# Tuning a minibinder against a putative transposase

Target sequence: MDNKPKLPRHHVARQKLCLRATTDYWVNAMDGQPFMVINKAVDPGMIKVIENDILPQLEKRLPTFVNAEELKSDPLLHRFTLVCDRESYSPPFFKRMKAQRVACLTYHKYPGENWPEEEFLPYAVTLSSGEQTQLNLAERGHCLSNGLWVREIRKLSQKGHQTSIIGTDYRSEMIPLAVAMFAR

Starting binder sequence: SDDDEAIRSLVAAIRRIASRYAEENGKTLEITATIDDDGRVHIRIRLTDEDGESFLLIIIFRR

Here is the predicted structure of the unmutated complex.
């Protein structure tokens, strides 16, 4: 089989971001219809493939993309961020990835009490369709059960439903992280 | 550029690994790479089973 990948055009000023399993309920909540979409679990076998096979490939190749001196001098910098759905949520997994300088971003399955709606601010974003829309976002720190601090980013729907994501990518801006949860 | 070629090489390695897993487990693999407005690379890996259920992994890193 021919294994050569084909890269799309790399100009991305208006890269269309589309809803997928991880982010389906965010976009649907934004269109004003209240519903709960259960994202499918991260494939457990694929998690092992990520840890055992894919991560070593990233380690071999990512020095050309990330300055090793910056990684040594900045403990909050990561080589890359993995975006996973809520069934891959695991404080021990987050810790293992962080120890390898890999950030994670995932749906927070049981986020607890709603945040005050006045904490949420509107941000303009472009969907993968090219459609311009608005996300109402807020961010707080959150401490996981194993003591690991994460960023928690929430989206407030027009109906008042709050969707939560958490992650260990401390250096990226909030909006790119929120957009990355849109699966398109 | 050299960055584009390094990205293609990485995607090819990931495709080889993910294709073996997908084939062994009866799944369809889709993999793409894009660069966002902030210059970050997004590698999207989608596995779809026979029932149409999808798993999506996105790897995001700085160039």
């Amino acid at each position: 089989m021919d294994n050569k990948p084909k890269l799309p055009r790399h100009h991305v000023a208006r890269q269309k971001l589309c809803l997928r399993a991880t982010t389906d309920y965010w976009v649907n909540a934004m269109d004003g219809q209240p519903f709960m979409v259960i994202n499918k679990a991260v494939d457990p076998g694929m998690i092992k493939v990520i840890e055992n096979d894919i991560l070593p490939q990233l380690e071999k190749r990512l020095p050309t993309f990330v300055n090793a001196e910056e990684l040594k001098s900045d403990p909050l910098l990561h080589r890359f961020t993995l975006v996973c759905d809520r069934e891959s949520y695991s404080p021990p997994f987050f810790k293992r990835m962080k120890a390898q300088r890999v950030a994670c971003l995932t749906y927070h399955k049981y986020p607890g009490e709603n945040w005050p709606e006045e904490e949420f601010l509107p941000y303009a974003v472009t969907l993968s369709s090219g459609e311009q829309t608005q996300l109402n976002l807020a961010e707080r720190g959150h401490c996981l059960s194993n003591g690991l601090w994460v960023r928690e980013i929430r989206k407030l729907s027009q109906k008042g439903h709050q969707t939560s994501i958490i992650g260990t990518d401390y250096r990226s801006e909030m909006i790119p992280l929120a957009v990355a949860m849109f699966a398109r | 550029s050299d960055d584009d070629e390094a990205i293609r090489s990485l995607v090819a390695a990931i495709r080889r690994i993910a294709s073996r897993y997908a084939e062994e487990n009866g799944k369809t693999l889709e993999i793409t790479a894009t660069i966002d407005d902030d210059g970050r690379v997004h590698i999207r890996i989608r596995l779809t089973d026979e029932d149409g259920e999808s798993f999506l992994l996105i790897i995001i890193f700085r160039r």

The target was a putative transposase, possibly just one domain of it, from a methanotrophic gill symbiont of Bathymodiolus platifrons. The binder had 63 residues. All structures and binding outcomes here are computed predictions, and none comes from an experiment.

At the start, binder helix 1 lay along the target's helical stretch from G45 to L58 and reached the loop carrying target F65. Binder strand 3 made backbone hydrogen bonds with target T81 and V83, while its side chains met target M46, I50, L58 and F80. Each variant was compared with the template, meaning the best design up to that point. Mutations always refer to the binder.

## Helix 1 and the neighbouring sheet

The interface after I14L/R16M/A18D/L47A was predicted to be less stable than the starting template's. I14 in helix 1 had rested on target I54, L47 in strand 2 had rested on target M46, and A18 had grazed that methionine. The variant could not be placed reliably. Shortening L47 while putting a charge near M46 may have spoiled a nonpolar patch.

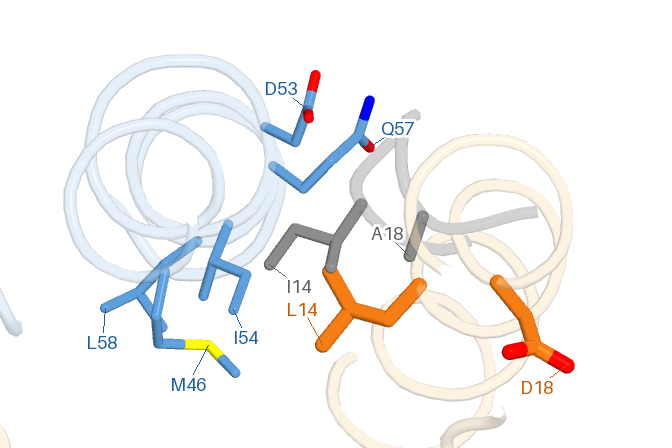
I14L and A18D near target M46, I54 and L58, with old side chains in gray, new ones in orange and target residues in blue. Only one of the repeated predictions is pictured each time, with dashes for its possible hydrogen bonds; the text follows the consensus of the predictions, so the two can differ.

The binder with S9R/Y21N/L57F/R62K was expected to bind less avidly than the template. Y21 had hydrogen-bonded to target D43 and covered target G45, M46 and V49, while L57 in strand 3 had met target I50. No dependable binding mode emerged. Asparagine offers little of tyrosine's surface, and phenylalanine may have crowded position 57.

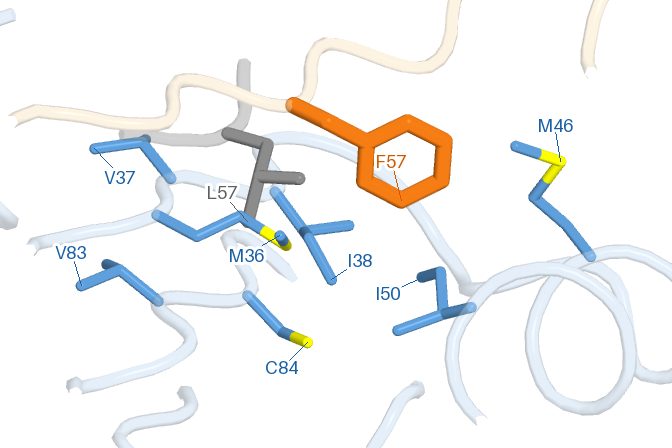
L57F among target M46, I50, V83 and C84.

## Strand 3 and the loop beyond it

When introduced, I17L/L56I/I60T/R62I had essentially no effect on predicted binding, and the template was retained. L17 kept isoleucine's contacts with target D53 and I54, but the binder shifted. Position 60 exchanged its backbone partner, target T81, for target F35, and I56 paired with target N39. Backbone hydrogen bonds need no particular side chain, which may explain how another pairing could serve about equally well.

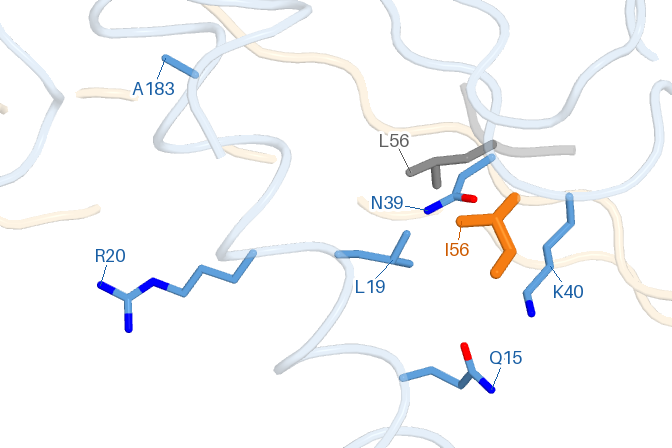
L56I beside target N39 and K40.

It seemed from the model that R62P left affinity lower. R62, in the loop after strand 3, had only brushed target F65, and the proline variant had no trustworthy placement. So faint a contact hardly explained the loss; proline's restricted backbone may have suited this arrangement poorly.

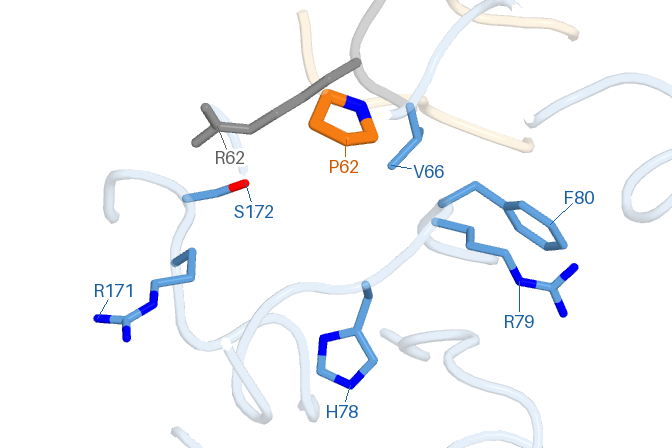
R62P, laid onto the earlier pose, near target V66, H78, R79 and F80.

The D3R/A6E/R16P/I58T variant was predicted to engage the target far more strongly, and it became the template. The binder shifted, bringing R3 and strand 2's V41 onto target F65. Where A6 had simply touched F65, E6 lay against target P63 and T64 and hydrogen-bonded to T64, including its backbone. T58 kept the backbone bond to target V83 but gave up packing against it, and P16, like the arginine before it, made no lasting contact. Better anchoring of the start of helix 1 was a plausible cause, although no single mutation could be credited.

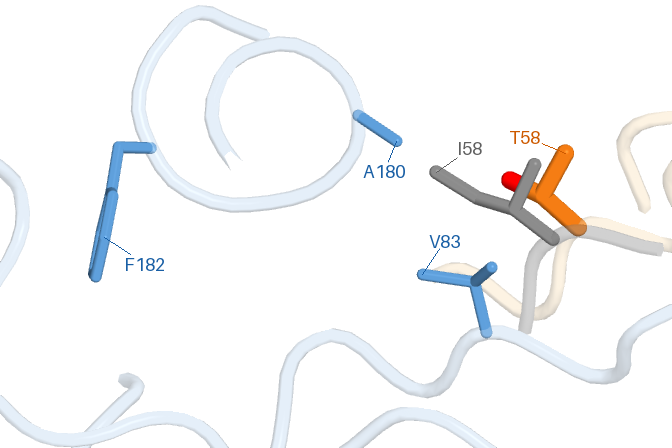
I58T with target V83, A180 and F182.

## The surface around target M46

Per the model, binding after A13D/I17Y/F55E/I60Y moved sharply downward. In the template, A13 touched target R61, I17 met target D53 and I54, I60 lay on target V83, and F55 nestled among target V42, M46, C84 and R86. The variant found no convincing position. Replacing that ring with a carboxylate probably cost nonpolar packing, and the tyrosines may have been too bulky.

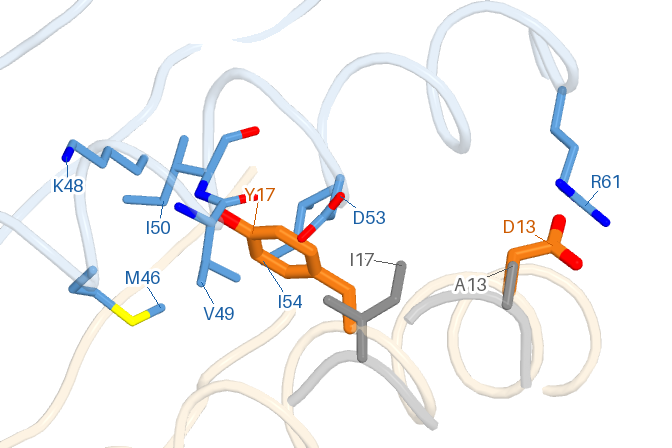
I17Y and A13D, laid onto the earlier pose, near target D53, I54 and R61.

The interface after I7V/R20D/Y21W/F55Y was modelled as much less stable. The shorter V7 scarcely reached target F65. W21 covered much the same surface as tyrosine but lost the hydrogen bond to target D43, and Y55 kept only target M46 from phenylalanine's partners. The binder shifted, and R3 also left F65. Conservative-looking mutations, taken together, apparently disturbed both ends of the helix.

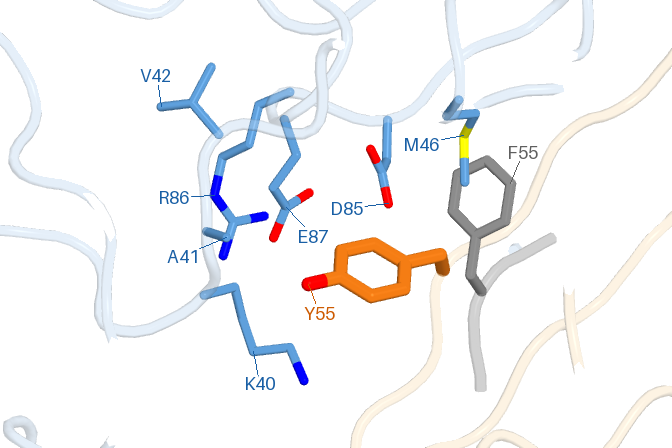
F55Y near target V42, M46 and R86.

## The target loops around F65 and R79

The binder with R62P, now made on the newer template, was expected to bind more avidly, and the mutation was carried forward. Here R62 had touched target H78 and hydrogen-bonded to target S172. Proline instead settled against target V66 and R79, while I59 lost contact with target L82. The same mutation had lowered predicted binding in the starting design, so the intervening shift presumably placed the loop where a compact, rigid ring could fit.

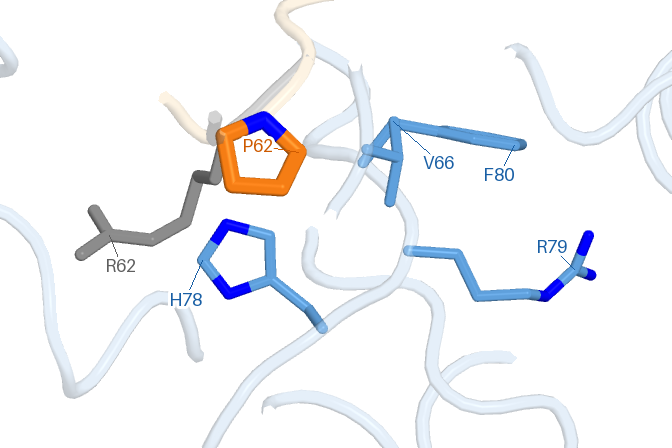
R62P beside target V66, H78, R79 and F80, with the old binder laid onto the new pose.

When introduced, D4E/E6Q/R40H/F61L greatly impaired predicted binding. F61, at the end of strand 3, had been surrounded by target P63, F65, V66 and F80; L61 met only target L62. Q6 bonded to the backbone of target R61 instead of T64, and H40 reached target V27 in a different binding mode. Losing both the aromatic ring and the carboxylate may have released the F65 loop.

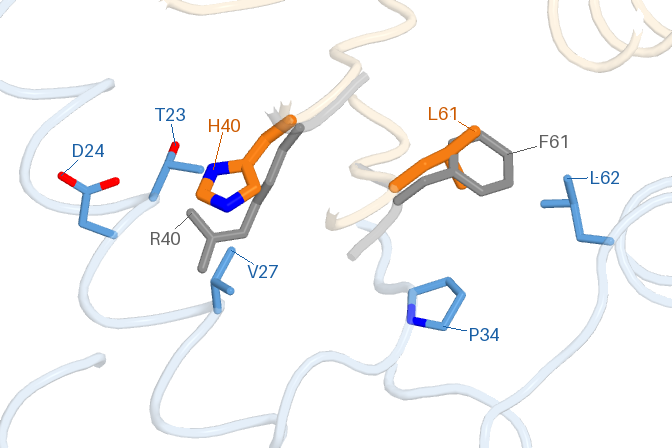
F61L and R40H near target V27 and L62, with the old binder laid onto the new pose.

It seemed that R3D/R44Y/T58I/F61D left predicted affinity far lower. D3 lost arginine's contact with target F65, and D61 merely grazed target G32 and F65. As the binder shifted, I58 met target M36 and L58 rather than pairing with V83, and E6 let go of target T64. Aspartate was probably a poor match for the nonpolar recess that F61 had filled.

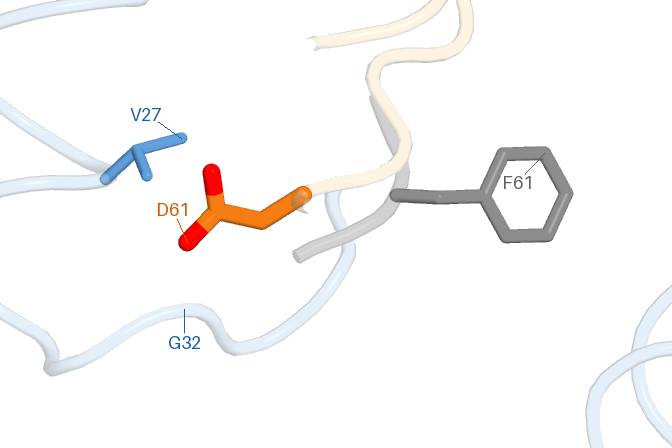
F61D near target V27 and G32, with the old binder laid onto the new pose.

The I7E/D37K/F55M/F61I variant engaged the target much less strongly in the prediction. E7 no longer touched target F65, and M55 met target D43 instead of phenylalanine's partners. I61 still reached target L58, L62 and F65, but lost P63, V66 and F80 in the shifted complex. Being hydrophobic was perhaps not enough at 55 and 61, though the new charge at 7 could also have been responsible.

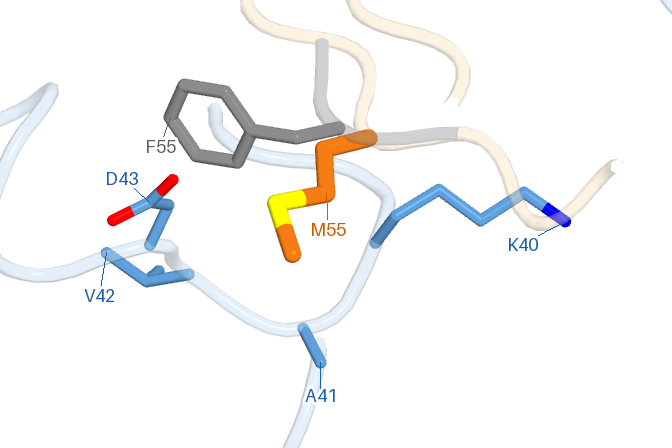
F55M near target V42 and D43, with the old binder laid onto the new pose.

## The strand pairing and the flanking polar contacts

Per the model, binding after R44Y/L56H/T58F/I59W fell steeply. The backbones of L56 and T58 had paired with target D85 and V83, and I59 had lain against target L58 and F80. The variant bound differently, with H56 pairing with target V37, F58 touching target T23, and W59 meeting target P34, I50, L55 and L58. The larger side chains may not have fitted the original strand alignment.

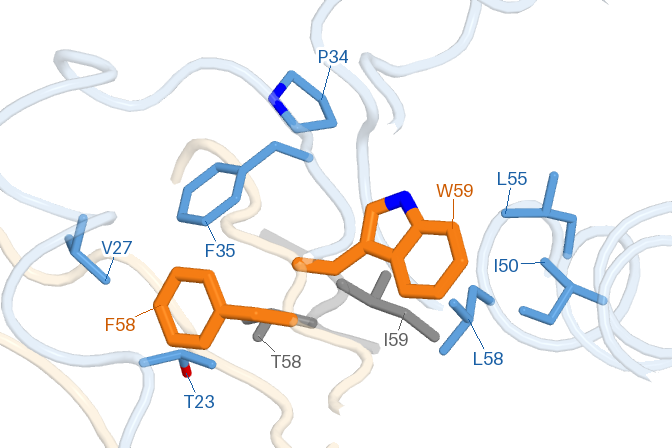
I59W and T58F near target T23, P34, I50 and L58, with the old binder laid onto the new pose.

The interface after R8Y/Y21E/D37E/R46K was predicted to be far less stable. E21 still touched target M46, but it put a negative charge beside target D43, where tyrosine had made a hydrogen bond. The shifted binder gained a salt bridge from R20 to target D53 and a hydrogen bond from E37 to target T126, apparently without compensating. Repulsion was a reasonable suspect, but it was not tested alone.

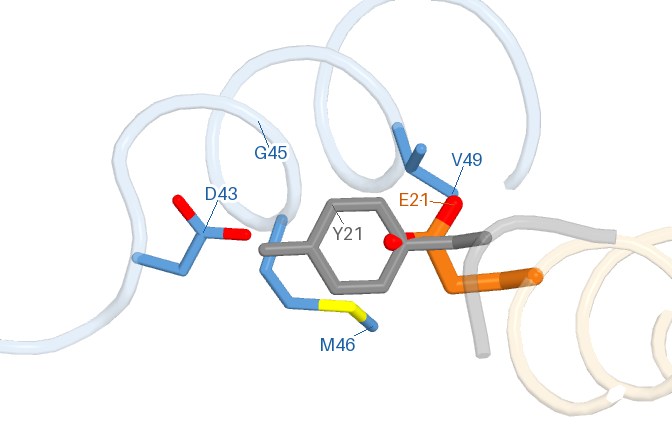
Y21E with target D43, G45, M46 and V49.

The binder with D4S/E6D/A33S/E53D was expected to bind much less avidly. D6 touched target L62 instead of bonding to T64, and D53 in strand 3 lost glutamate's salt bridge to target K40. I7 also slipped off target F65. Aspartate keeps the charge but is one methylene shorter, so reach may have mattered at both positions.

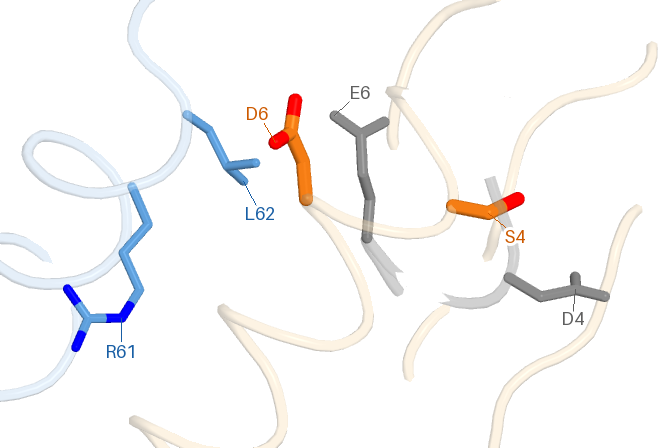
E6D and D4S near target R61 and L62, with the old binder laid onto the new pose.

## Along the length of helix 1

When introduced, R8W/I14F/T58S/I60G severely impaired modelled binding. The binder adopted another orientation, in which W8 met target P5 and L7, although R8 had had no regular partner. F14 spread from target L58 onto I54 and Q57, while S58 and G60 paired with target V37 and F35 instead of V83 and T81. Glycine and serine favor strands less than the residues they replaced, which may have contributed.

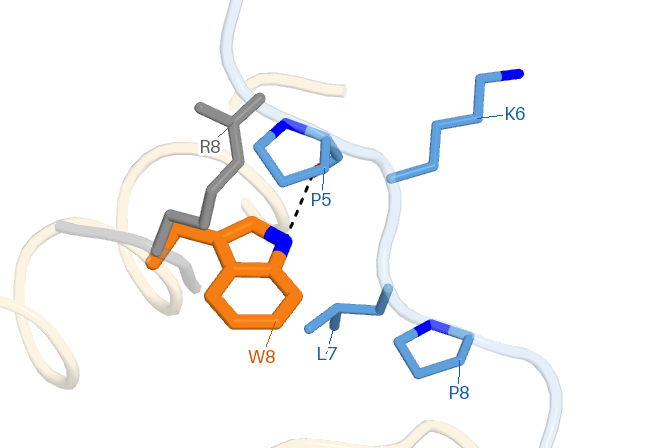
R8W beside target P5 and L7, with the old binder laid onto the new pose.

It seemed from the model that R8A left affinity much lower. Neither residue touched the target consistently, yet the binder shifted, I7 left target F65, and E6 lost target P63 and its bond to the T64 backbone. Position 8's own contacts did not explain this. The result also meant that losing R8 could have contributed to the outcomes of the R8Y and R8W variants.

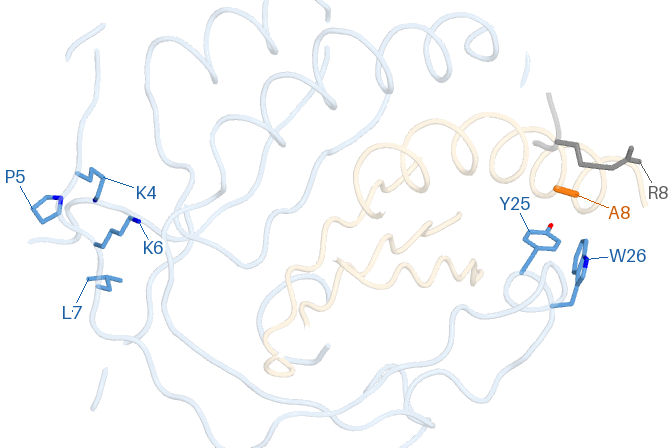
R8A with target K4, P5, L7, Y25 and W26.

The R3Y/E6G/Y21R/R44F variant was computed to engage the target far less strongly, and in a different orientation. Y3 lost target F65, and G6, with no side chain to offer target T64, only skimmed target R61. R21 touched target G45 and M46 but formed no salt bridge with D43. An opposite charge nearby thus did not guarantee an ion pair.

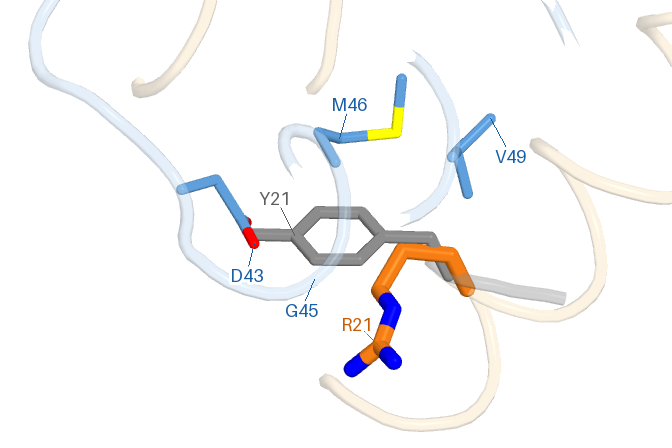
Y21R near target D43, G45, M46 and V49, with the old binder laid onto the new pose.

Per the model, binding after E6D/I35N/D38S/I59N dropped a long way, and no reliable complex was obtained. The variant shortened the side chain that had bonded to target T64 and put a polar amide where I59 had met target L58 and F80. Either could have weakened the interface. I35 had no persistent target contact, so any effect there was presumably indirect.

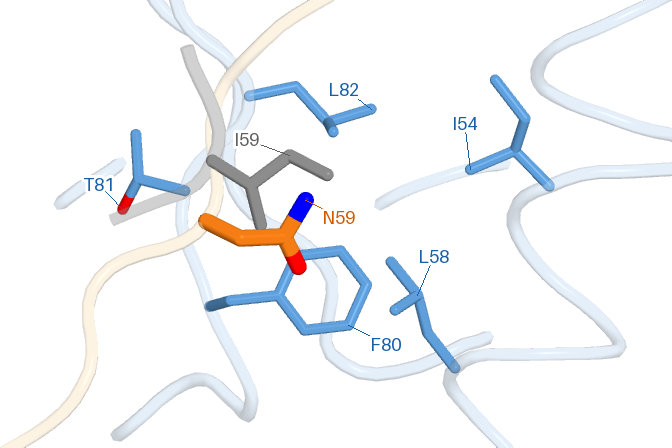
I59N, laid onto the earlier pose, among target I54, L58, F80 and L82.

## What the target asks of a binder

The best design carried D3R/A6E/R16P/I58T/R62P. It had a confidently modelled interface and was predicted to bind far better than the starting binder.

Final binder sequence: SDRDEEIRSLVAAIRPIASRYAEENGKTLEITATIDDDGRVHIRIRLTDEDGESFLLTIIFPR

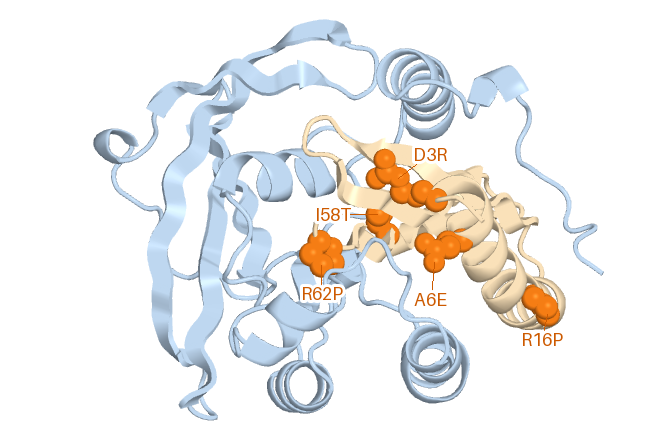
The final complex, with the target in pale blue, the binder in pale orange and side chains that differ from the start as orange spheres.

The predictions favored a binder that paired strand 3, through the backbone at 56, 58 and 60, with target D85, V83 and T81. Nonpolar side chains accompanied that pairing: F55 by target V42 and M46, L57 on target I50, I59 on target L58 and F80, and F61 among target P63, F65, V66 and F80. Along helix 1, I14 and I17 covered target L58 and I54, while Y21 supplied both a ring for target M46 and a hydrogen bond to target D43.

Around the target's F65 loop, the favored combination was R3, I7 and a glutamate at 6 long enough to reach target T64. E53 reached target K40 at the opposite end. Proline at 62 helped only once the other retained mutations were present, and R8 was worth keeping despite its lack of contacts.

The predictions disfavored variants with charged or polar residues on the nonpolar patches, shortened acids, extra bulk at 57 to 59, or replacements for Y21, F55 and F61. Most of those mutations came in groups, so these preferences remain inferences about individual positions.